Side-chain replacements in a minibinder against an NlpC/P60 domain

The surface that the binder covers is made mostly of loops, which present tryptophan, tyrosine and histidine rings beside small residues and accessible backbone. It belongs to an NlpC/P60 domain-containing protein from Streptomycetaceae, and the sequence given here may be one domain of that protein.

Target sequence: MESAIQFATGQLGKPYVWGGDGPDGYDCSGLVQQAYRRAGIELPRVADDQYLATTPVSPGQLRRGDLIFWSSNGRVSGIHHVAIYLGDNRYIEAPHAGAKVRISVLSSGYFPTHLGRP

The binder has 65 residues and lays two helices across this surface.

Starting design: NEEEKEILESLKDHIISALQPLMKRTMNWIKRNFSGSTAARIQKIVEKPFAVVFEAVEEAYEALQ

In silico complex, binder last:
């Protein structure tokens, strides 16, 4: 868990790139895959498959290192984004085109729809 | 005021959450309809206007803070 977070933190400031899996840029699931590889956990390349590879977590059980996912339709097939939860309502992400890997704060208006523990 | 700040943050998040799936659908459509290297080239070109739109949304939110 901590080695994955340390890897992701080392990527702060690198650009979002669609299809990116490092070292020069990442998309959301590429960052997660590379980070967890450092922890010895091989995750799938795409975000919805990453959720399916986790053990579901309820909001009250969310902890540092868990993966958080957003779905446009509430279903796994609608998952379009993934990030690594850091605790204290913070997460690290490769957010979208035009942005860089950053730490963001959970908000009630954009709360994750699916939570998983690798 | 604080209520307006919360509503503005929710508005930004609402717009971003609508745009991200649109980009994903567009990139997947390109992948399905063009050969590998051609698809990758088109995806790179298309990523730029998406980046502009995403940046504009975040800049507008920051300006309203």

Nothing here rests on binding measurements; structures and outcomes alike are computed. Each trial makes one replacement in the binder and is compared with the reference, the best design so far, which is initially the starting design.

The first trial, M27->I, changes a first-helix methionine that rests on target W18. The binder bearing it is predicted to underperform the reference by a wide margin. No reliable bound arrangement emerges, but isoleucine, shorter and branched near the backbone, may be unable to reach across the ring.

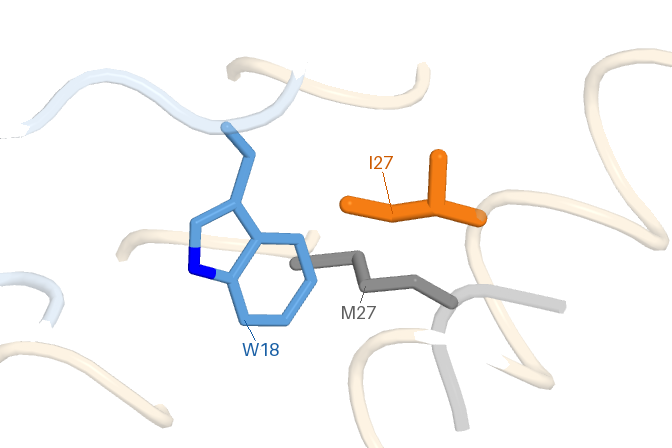
M27->I beside target W18, with the old side chain gray, the new one orange and target residues blue. These views use one predicted model apiece and draw its polar contacts as dashes; the description keeps to bonds found in a majority of the models.

M27->F offers an aromatic ring to the same target tryptophan. The predicted affinity, set against the reference, comes out far behind, and the binder's placement is again uncertain. Since both substitutes are hydrophobic, the site probably depends on methionine's slender, flexible shape.

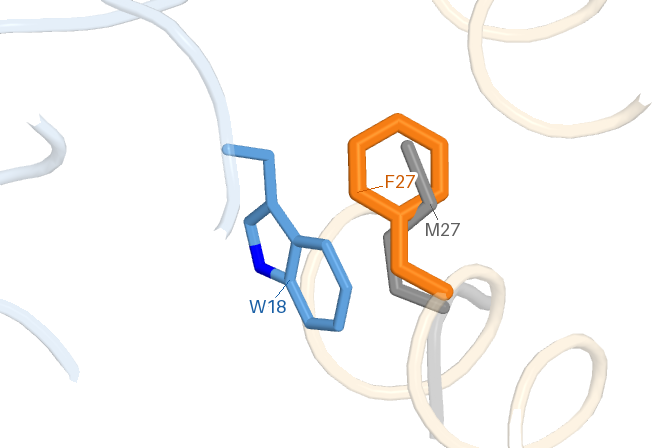
M27->F with target W18.

On the second helix, F54->A removes a ring that lies against target H96 and A97. Put simply, this binder is expected to stick much less tightly. Its position is unresolved, though a lone methyl group would plausibly leave a gap over that loop.

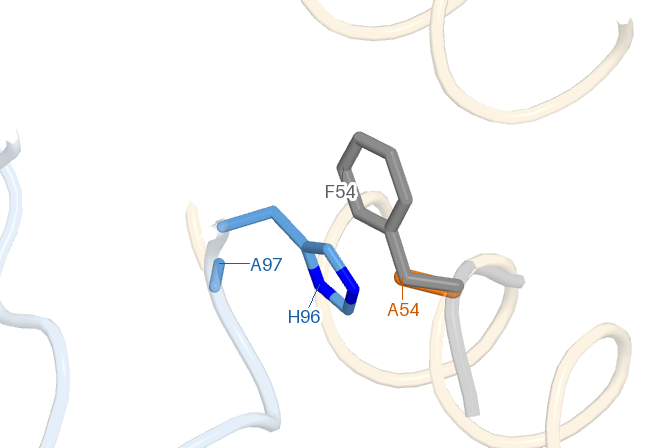
F54->A with target H96 and A97.

S17->I enlarges a first-helix serine that touches target Y110. The computed result is far poorer binding. There is no dependable complex to inspect, but the space beside the tyrosine may require a small or polar residue.

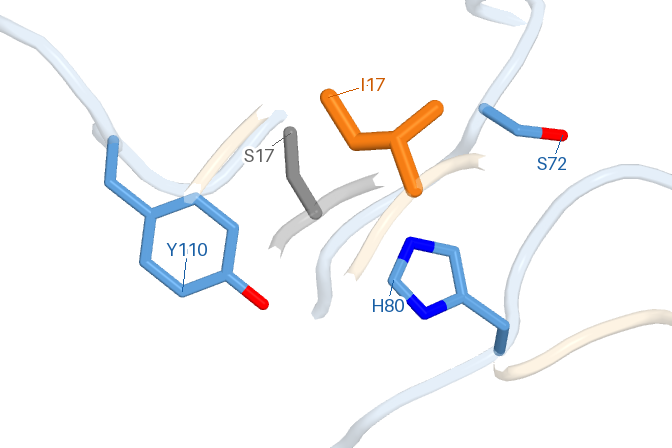
S17->I with target S72, H80 and Y110.

K24->E reverses the charge of a first-helix lysine that lies along target W18 and H80 and hydrogen-bonds to the backbone of target I79. The variant is predicted to fall far short of the reference, with no settled binding mode. Glutamate is shorter and cannot donate that bond, which may explain the loss.

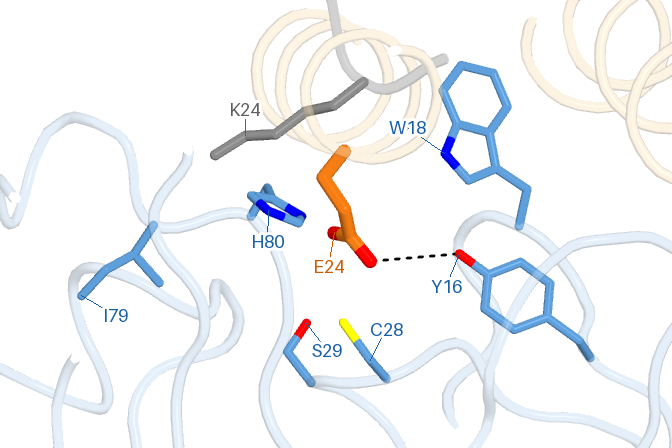
K24->E with target residues including W18, I79 and H80.

F54->N puts a small amide where the ring meets target H96 and A97. Its modelled affinity trails the reference by a large margin. The binder cannot be placed with confidence, and a polar group appears to be no substitute for the ring's broad surface.

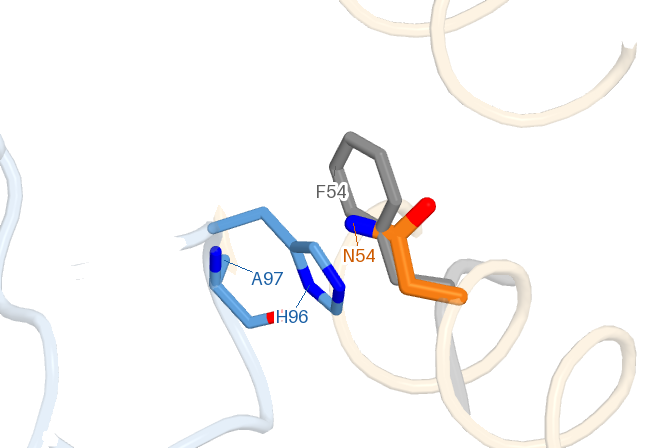
F54->N, laid onto the earlier design's pose, with target H96 and A97.

A51->L adds bulk to a second-helix alanine in contact with target A97. This binder is expected to hold on far less tightly. No convincing complex results, perhaps because the helix approaches the loop too closely to admit leucine.

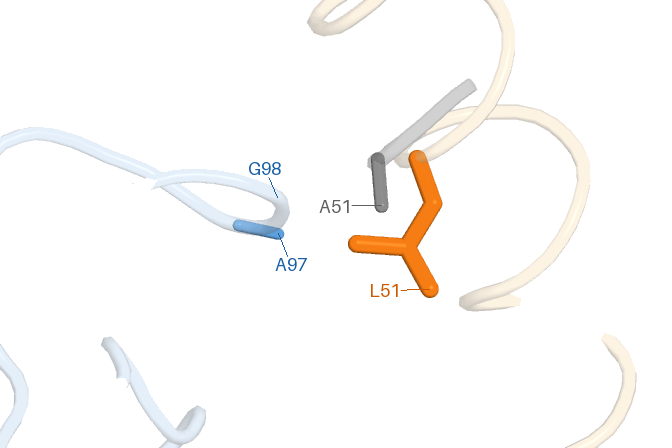
A51->L with target A97 and G98.

F54->I keeps a hydrophobic residue at the contact with target H96 and A97 but makes it aliphatic. The prediction is much poorer binding, without a well-defined complex. Taken with alanine and asparagine, this suggests that the position needs a large, flat ring.

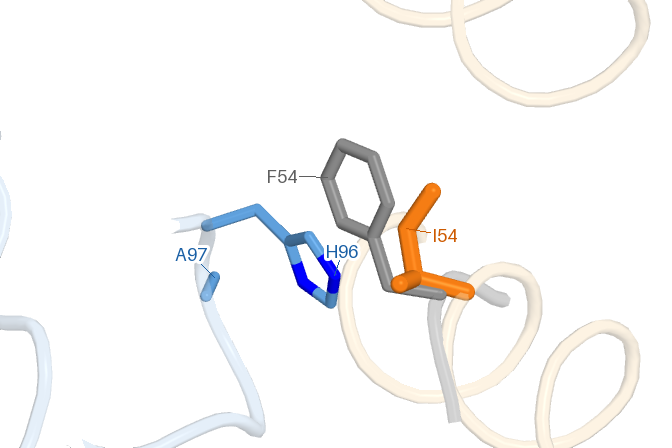
F54->I, laid onto the earlier design's pose, with target H96 and A97.

E9->L replaces a first-helix glutamate that only grazes target S107. The binder bearing it outperforms the reference in the prediction and takes its place. Leucine now rests against target S107, while binder E6 and S10 gain hydrogen bonds to target S108 and G109, respectively, and binder K24 loses contact with target H80. A nonpolar side chain probably helps this end of the helix settle onto the loop.

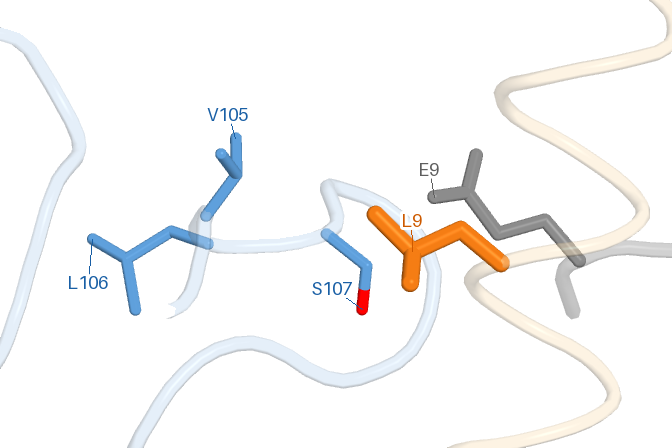
E9->L with target V105, L106 and S107.

One turn along, D13->L replaces an aspartate that hydrogen-bonds to target S107 and touches target Y110. The predicted affinity comes out ahead, so the reference now carries both leucines. L13 keeps the tyrosine contact, and binder E6 gains bonds to target S107 and the G109 backbone, although binder Q20 leaves target H80. Leucine likely suits the aromatic neighbour better than a charge that is costly to shield from water.

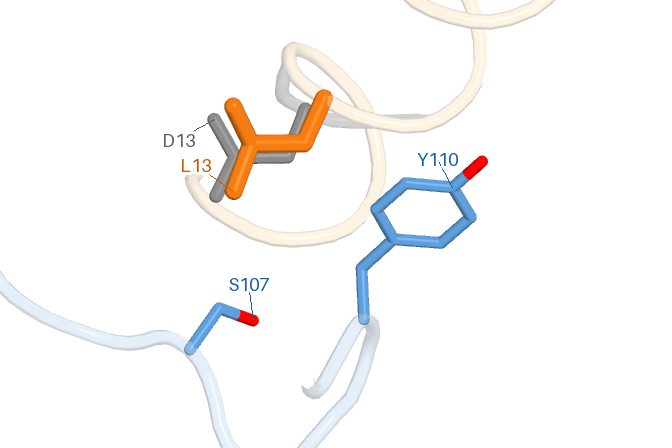
D13->L with target S107 and Y110.

P21->V exchanges a first-helix proline that sits against target H80. This binder is expected to stick more tightly, and valine joins the leucines in the reference. It touches the same histidine, while binder Q20 gains contact with target H80 and H81; some packing by binder E6 and E47 is lost. Valine restores the backbone hydrogen-bond donor that proline lacks, so a more regular helix may be responsible.

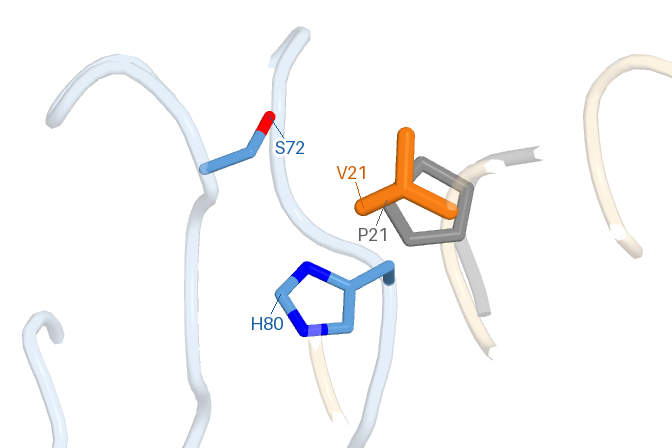
P21->V with target S72 and H80.

S10->A removes the hydroxyl from a first-helix serine that touches target G109 and bonds to its backbone. Predicted binding is essentially unaffected, and the reference keeps serine. Alanine still touches the glycine, although the bonds to it from binder positions 6 and 10 disappear, suggesting that they contribute little.

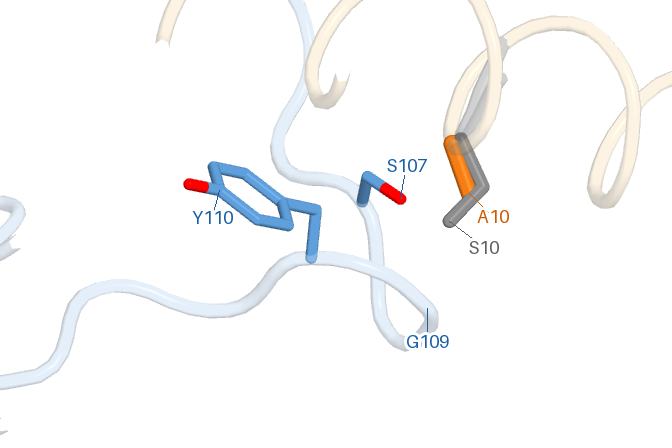
S10->A with target S107, G109 and Y110.

Q20->F replaces a first-helix glutamine that contacts target H80 and H81 and hydrogen-bonds to the backbone of target P95. The variant is predicted to underperform the reference. The ring meets target Y16, H80 and H96, but this packing apparently does not make up for the lost backbone bond.

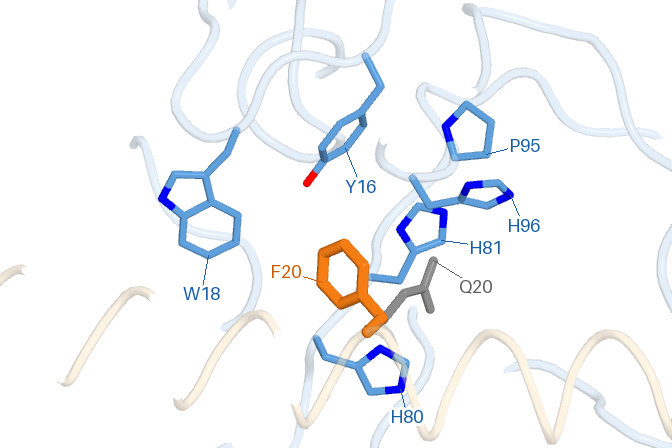
Q20->F with target residues including Y16, H80, H81, P95 and H96.

F54->Y adds a hydroxyl to the ring lying on target H96 and A97. The computed affinity comes out about even, and phenylalanine stays. Tyrosine keeps both contacts, and shifts elsewhere, including a salt bridge from binder K24 to target D48, bring no net gain. This supports the inference that the aromatic ring is what matters.

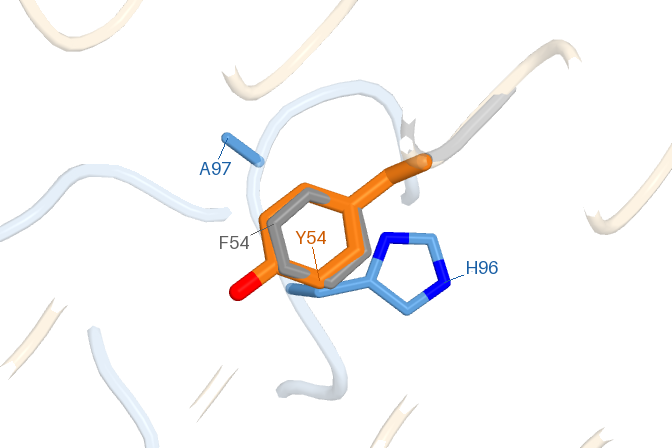
F54->Y with target H96 and A97.

L9->G removes the side chain that rests on target S107. This binder is expected to stick less tightly. Glycine makes no lasting contact, and binder E6 loses bonds to target S107, S108 and G109, though binder S10 gains one to target S107. Lost packing and a more flexible helix could both contribute.

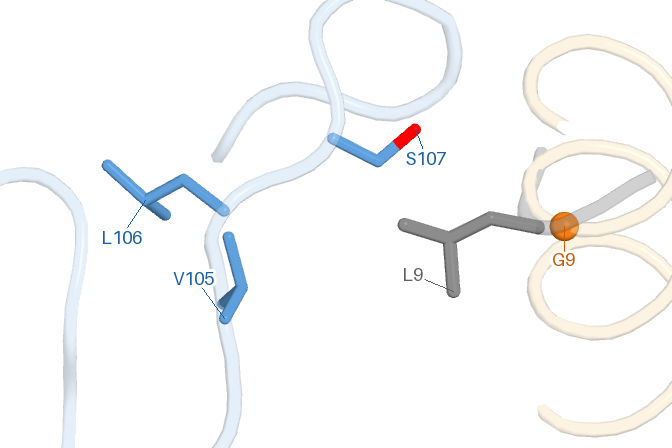
L9->G with target V105, L106 and S107.

E47->L replaces a second-helix glutamate that lies against target V17 and W18 and bonds to the latter's backbone. The modelled outcome is poorer binding. Leucine retains only the packing against target W18, and binder Q20 and M23 also lose contacts. The glutamate's hydrogen bond probably helps hold the binder in register.

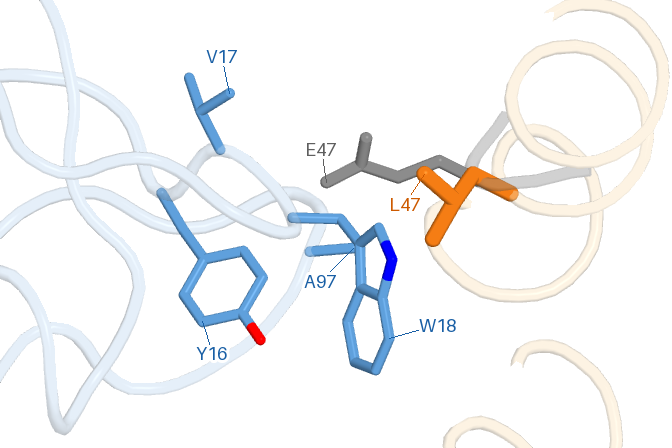
E47->L with target Y16, V17, W18 and A97.

K12->Q neutralizes a first-helix lysine close to the positive charge of target R102. The binder bearing it is predicted to do worse than the reference. Glutamine has no persistent target contact, and binder E6 loses its bond to target G109. That bond also disappears harmlessly with S10->A, so the contacts do not explain this result.

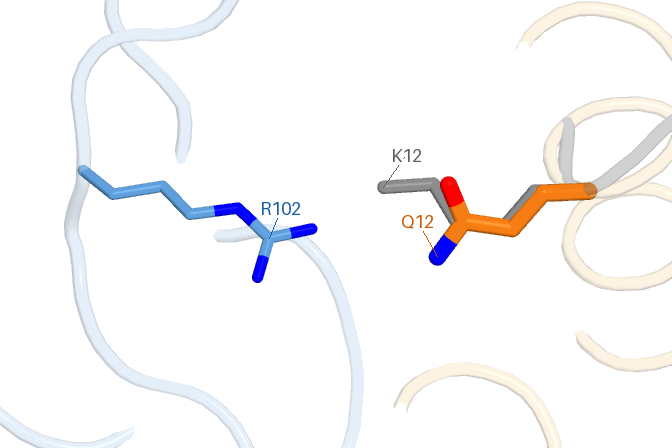
K12->Q with target R102.

The best design overall carries E9->L/D13->L/P21->V. It has a confidently modelled interface and is predicted to bind far better than the starting design.

Final design: NEEEKEILLSLKLHIISALQVLMKRTMNWIKRNFSGSTAARIQKIVEKPFAVVFEAVEEAYEALQ

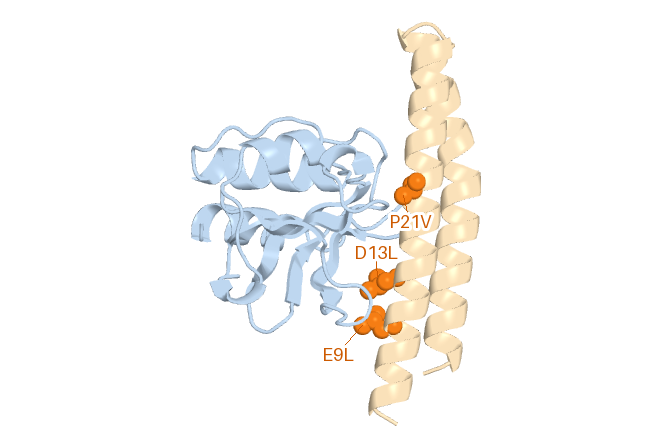
The whole final complex, with the target pale blue, the binder pale orange and the side chains that differ from the start as orange spheres.

Against this target, the predictions favor closely fitted side chains around target W18, H96 and A97: a flexible methionine at binder position 27, a small alanine at 51, and phenylalanine or tyrosine at 54. They also favor polar residues that reach the target's backbone, namely binder Q20, K24 and E47, and a small serine at 17. Along the target loop from S107 to Y110, leucines at binder positions 9 and 13 are preferred to acidic residues, with binder E6 supplying hydrogen bonds and position 10 accepting serine or alanine. Valine is preferred to proline at 21.

The predictions argue against added bulk at binder positions 17 and 51, a branched or aromatic residue at 27, loss of the ring at 54, and glycine at 9. They likewise discourage reversing the charge at 24, trading the backbone bonds at 20 and 47 for hydrophobic contact, and exchanging K12 for glutamine, despite the like charge nearby.